# Mutations in a nanobody designed against anthranilate phosphoribosyltransferase

The target is anthranilate phosphoribosyltransferase from Campylobacterales, or possibly one domain of it.

Target sequence: MEELDIIKRVFLLAIAKREEGESMQTTIESLVNTGMFDMNEAKQVLEELRASKHIVGDNLSMMGVMVANQAEQEFKQ

Starting nanobody, numbered sequentially along the chain: QLQLVESGGGLVQAGGSMRLSCAASRNVFDFMVGWHRQAPGKQRELVAKISRDTDYYADSVKGRFTISRDNTKNTVYLQMNSLKVEDTAVYYCAAAQIPFLLVYWGQGTQVTVSS

All structures and effects on binding described here are computed predictions, not measurements.

(1) Consider I98Q, in CDR3. Relative to the starting design, which is the initial baseline, predicted affinity is lowered. I98 rests against target F75, whereas the glutamine mutant cannot be placed on the target with confidence. Losing a hydrophobic partner for the aromatic ring may be the cause, but there are no reliable new contacts to compare. The mutation is not kept.

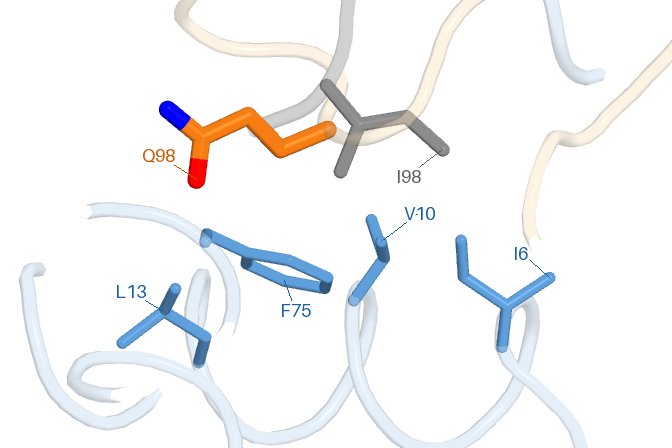
I98Q near target I6, V10, L13 and F75, with the old side chain gray, the new one orange and target residues blue. In every panel, a dashed line is a polar contact in that particular model; the text goes by what most predictions agree on, which may be fewer bonds.

(2) With M32I and V33L in CDR1 and R52G in CDR2, predicted binding falls. In the baseline, M32 lies against target I7, M36 and F37, V33 grazes target M36, and R52 forms a salt bridge with target E74 while sitting near the like charge of target R9. The mutant has no dependable bound structure. Glycine cannot supply the salt bridge, a plausible cost, although the three effects are not separated. The baseline is unchanged.

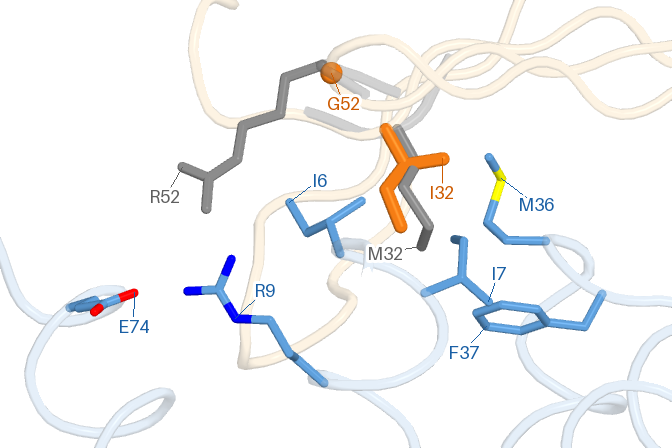
M32I and R52G with target I6, I7, R9, M36, F37 and E74.

(3) Per the model, D30N and M32I in CDR1, together with L102E in CDR3, probably enhance recognition of the target. I32 keeps methionine's hydrophobic contacts with target I7, M36 and F37, and binder positions 30 and 102 make no consistent contact before or after. The contacts therefore do not explain the gain. This triple mutant becomes the baseline.

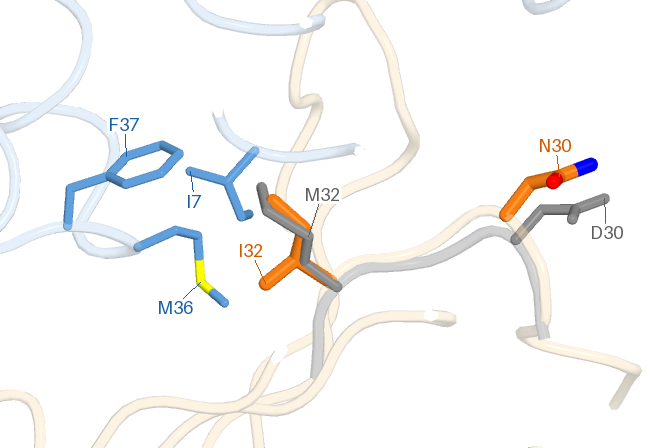
M32I and D30N with target I7, M36 and F37.

(4) What is modeled in this case is Y56H, in CDR2, and it appears to leave binding essentially unaffected. Tyrosine hydrogen bonds to target D38 and leans on both that residue and target E41. Histidine packs only against E41 but preserves the bond to D38, suggesting that a smaller polar ring can do much the same job. The baseline retains Y56.

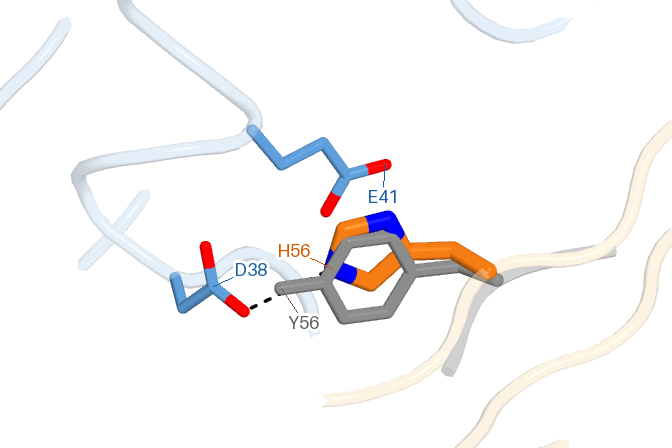
Y56H beside target D38 and E41.

(5) The modeled interface after A96L and P99A, both in CDR3, is plausibly far more stable. A96 touches target M36, and the larger leucine reaches target F37 as well. P99 contacts target L13 and F75, whereas A99 contacts F75 and K76 and makes a backbone hydrogen bond to target K17. Binder N30 now meets target F75 and bonds to the backbone of target Q77. Binder I32 shifts from target I7 to I6, while L46 and T54 lose target F37 and I7, respectively. Fuller hydrophobic packing and a loop freed from proline's constraint may both contribute. The two mutations are carried forward.

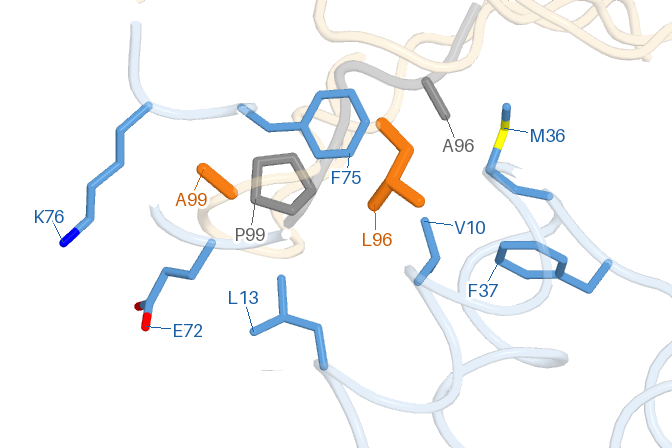
P99A and A96L with target residues including L13, M36, F37, F75 and K76.

(6) Once N30M in CDR1 and D53L in CDR2 are made, the binder is expected to grip the target far more loosely than the baseline does. M30 touches target F75 and Q77 but lacks asparagine's hydrogen bonds to their backbones. L53 likewise stays against target I6 without aspartate's bond to its backbone, and loses target D5. Both sites trade polar bonds for nonpolar contact, a likely reason for the decline. Neither mutation is kept.

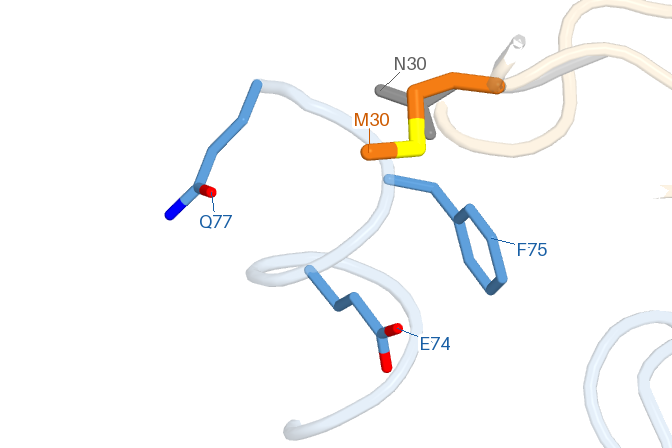
N30M beside target E74, F75 and Q77.

(7) Consider I98Q again, now in a CDR3 carrying L96 and A99. Relative to the baseline, predicted affinity is raised. Isoleucine contacts target V10 and F75, and glutamine keeps both while extending to target I6. Binder L46 and R52 give up contacts with target M36 and F75, respectively. The longer reach of glutamine may help, but the contrast with mutant 1 implies that the benefit depends on the mutations adopted since. Q98 joins the baseline.

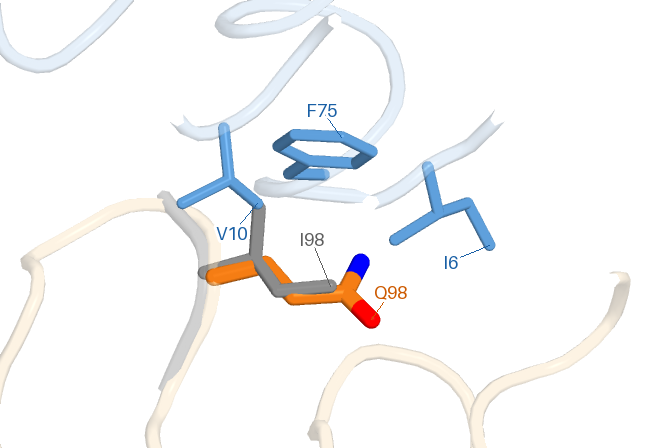
I98Q with target I6, V10 and F75.

(8) With G34L in CDR1 and L96Q and Q98V in CDR3, computed binding falls sharply. L34 presses on target M36, which glycine hardly reaches. Q96 keeps target M36 but loses T34, and the shorter V98 keeps target V10 and F75 but loses I6. Binder I32 also comes away from target M36 and F37. Added bulk at position 34 and added polarity at 96 may disturb this hydrophobic patch, though no single cause is isolated. The baseline stands.

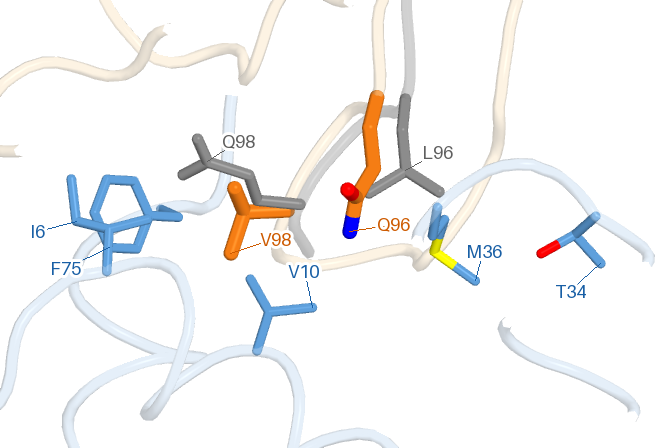
Q98V and L96Q with target I6, V10, T34, M36 and F75.

(9) Per the model, V33L in CDR1 probably leaves recognition of the target intact. Valine and leucine each only brush target M36, so the extra carbon seems to have little to act on. The baseline keeps V33.

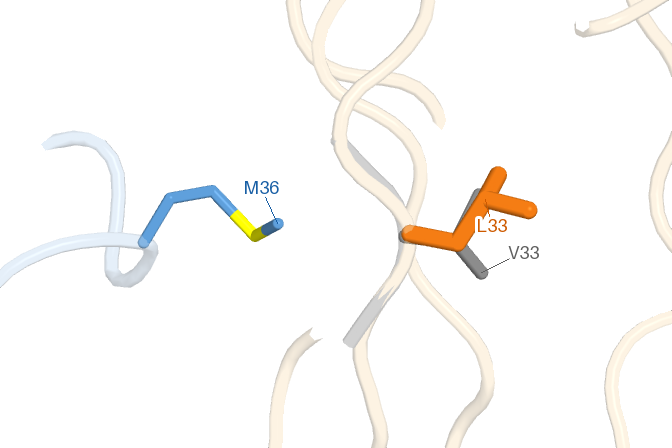
V33L near target M36.

(10) The mutation modeled here is T54R, in CDR2, and it appears to impair binding severely. Threonine sits against target D5 and I7. Arginine retains I7 and forms a salt bridge with D5, but binder D53 now lies close to that same negative charge. In CDR1, N30 loses its hold on target F75 and Q77. The new ion pair apparently fails to offset the wider shift that accompanies this long side chain. T54 is retained.

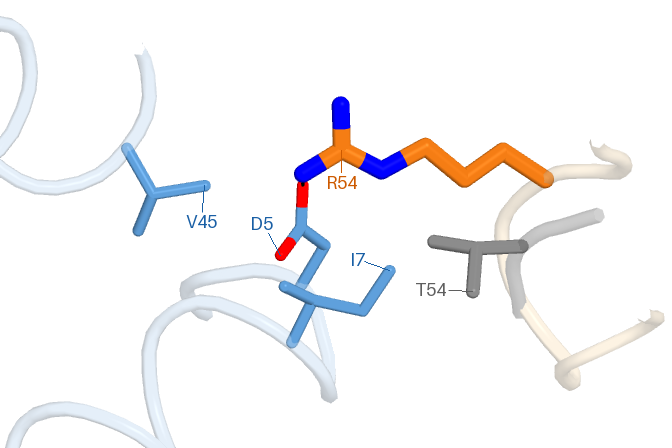
T54R with target D5, I7 and V45.

(11) The predicted interface after A99D, in CDR3, is plausibly much less stable. Aspartate preserves alanine's backbone hydrogen bond to target K17 and its contact with target F75, but loses target K76 and forms no salt bridge with either lysine. Binder N30 also loses its bonds to the backbone of target F75 and Q77. A larger, charged side chain may fit poorly against this end of the target. A99 stays.

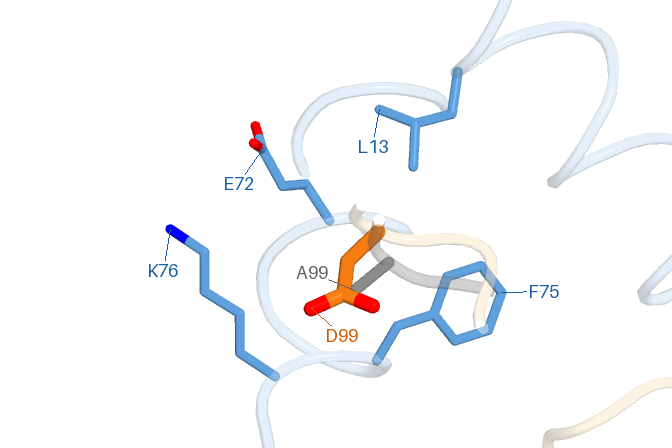
A99D with target L13, E72, F75 and K76.

(12) Once D53T in CDR2 and A99Y in CDR3 are made, the binder is predicted to hold the target far more loosely than the baseline does. D53 contacts target D5 and I6 and bonds to the I6 backbone, whereas T53 has no lasting contact. Y99 keeps alanine's partners and adds target E72, yet binder N30 loses target F75 and Q98 loses target I6. Disengagement at position 53, crowding by the tyrosine ring, or both could be responsible. The mutant is set aside.

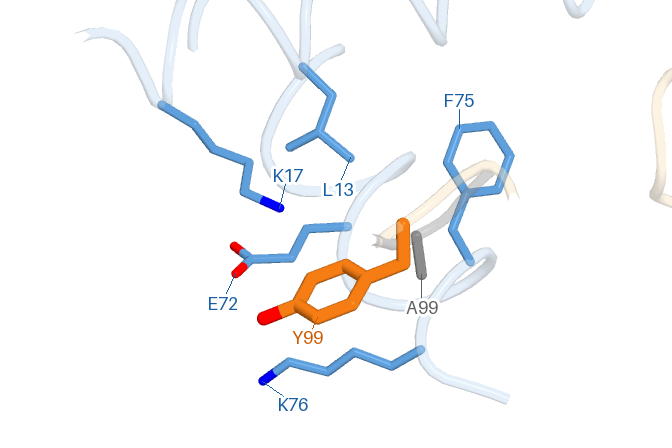
A99Y with target L13, K17, E72, F75 and K76.

(13) Consider D53T paired with Y56F, both in CDR2. Relative to the baseline, modeled affinity is lowered. Here T53 keeps the contact and backbone hydrogen bond with target I6, losing only target D5. F56 lacks the hydroxyl through which tyrosine bonds to target D38 and no longer engages the target consistently. Together with mutant 4, this suggests that a hydrogen bond at position 56 is useful, although D53T may share the cost. The baseline is unchanged.

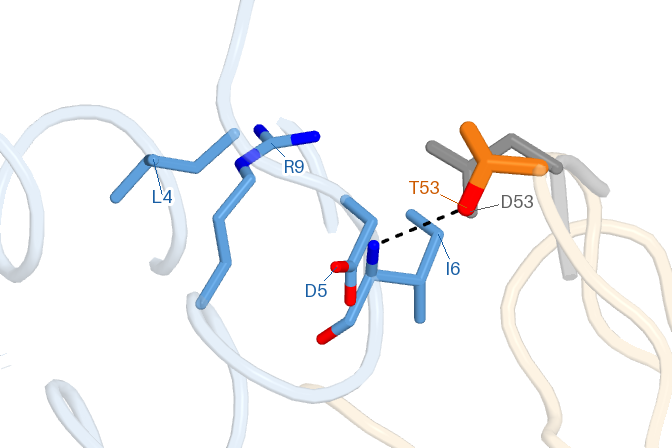
D53T beside target L4, D5, I6 and R9.

(14) With R52E and D53F in place in CDR2, predicted binding drops steeply. Reversing the charge at position 52 removes the salt bridge with target E74, and glutamate only skims target I6 and R9. F53 touches target D5 but gives up both the packing and the hydrogen bond with target I6. Binder N30 again detaches from target F75 and Q77. The loss of polar anchors in two loops probably accounts for the result, and neither mutation is kept.

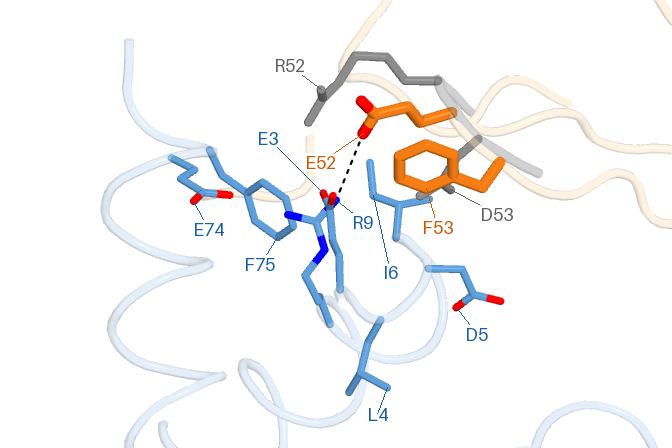
D53F and R52E with target residues including D5, I6, R9, E74 and F75.

(15) Per the model, D53E and Y56N in CDR2 probably impair recognition of the target. E53 maintains the backbone hydrogen bond to target I6 and gains a salt bridge with target R9, but leaves target D5. N56, although polar, seems too short to replace tyrosine's bond to target D38. Binder I32 and Q98 also lose target I6, and T54 loses target D5. These losses appear to outweigh the new salt bridge, and the baseline stands.

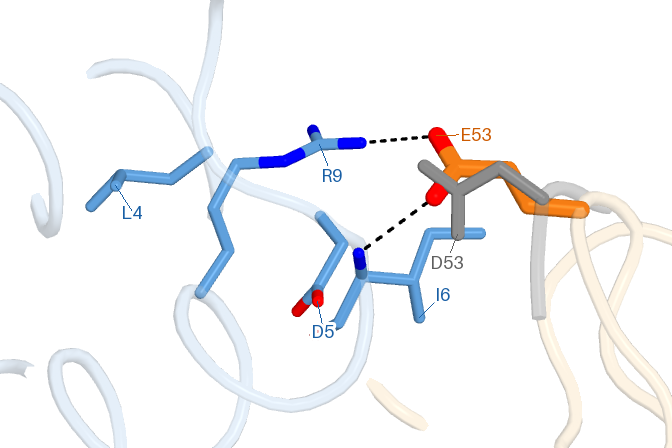
D53E beside target L4, D5, I6 and R9.

(16) What is modeled in this case is R52D and D53T in CDR2 with Q98E in CDR3, and the combination appears to impair binding greatly. D52 takes over the bond to the backbone of target I6, and T53 bonds to target D5, but the salt bridge with target E74 is gone. E98 pairs with target R9 and reaches target A71 while leaving F75. Binder N30 loses its bonds to the backbone of target F75 and Q77. The new polar contacts seem a poor exchange for those with the target's C-terminal segment, and the mutant is not adopted.

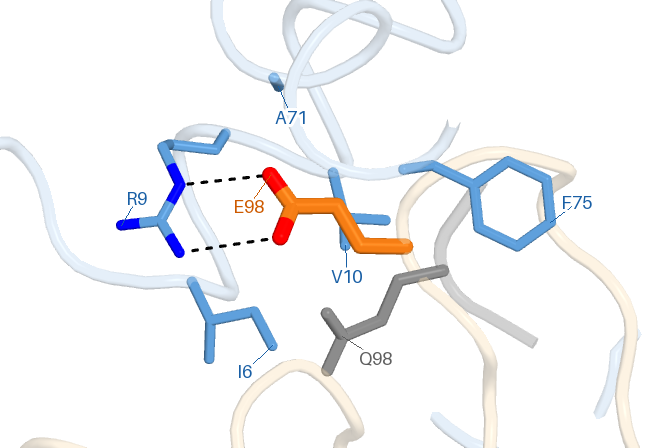
Q98E with target I6, R9, V10, A71 and F75.

The best design overall is mutant 7, which carries D30N, M32I, A96L, I98Q, P99A and L102E. It is predicted to bind far better than the starting nanobody, and its interface is modeled with confidence.

Final sequence: QLQLVESGGGLVQAGGSMRLSCAASRNVFNFIVGWHRQAPGKQRELVAKISRDTDYYADSVKGRFTISRDNTKNTVYLQMNSLKVEDTAVYYCAALQQAFLEVYWGQGTQVTVSS

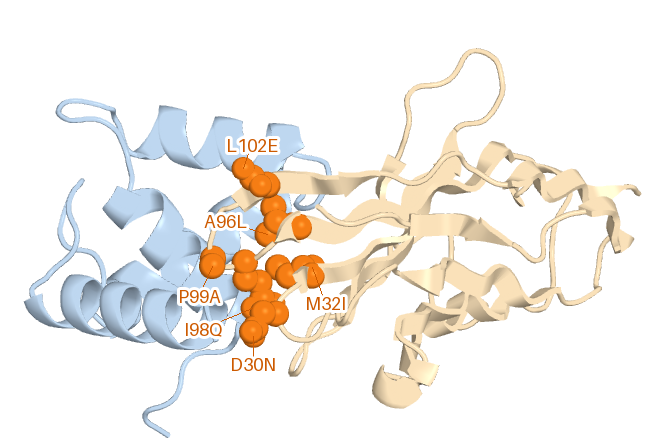
The final complex, with the target pale blue, the binder pale orange and side chains that differ from the start shown as orange spheres.

The predictions favor a binder that covers the target's hydrophobic surfaces and secures their edges with hydrogen bonds. Around target T34, M36 and F37, they favor aliphatic side chains, supplied by binder I32, L96 and V103. Binder H36 and K49 bond to the backbone there, and K49 pairs with target E41, although neither position is varied. At the target's C-terminal end, the preferred arrangement has N30 bonding to the backbone of target F75 and Q77, with a small, neutral A99 against target F75 and K76. Every mutant with a large predicted loss gives up some or all of this N30 bonding. Uncharged Q98 spans target I6, V10 and F75, but it is favored only with the earlier substitutions present.

In CDR2, the predictions favor a positive R52 for target E74, a short, polar D53 for the backbone of target I6, and a compact T54 against target D5 and I7. Position 56 suits a ring that can hydrogen bond to target D38, either tyrosine or histidine. The preferences at binder positions 30, 32, 52, 53 and 96 are less certain because they rest on combined mutations. The models argue against arginine at 54 and aspartate at 99 and, more tentatively, against bulk at 34 or 99 and nonpolar residues at 30, 53 or 56. They also disfavor new salt bridges to target D5 or R9 that come at the expense of existing packing and hydrogen bonds.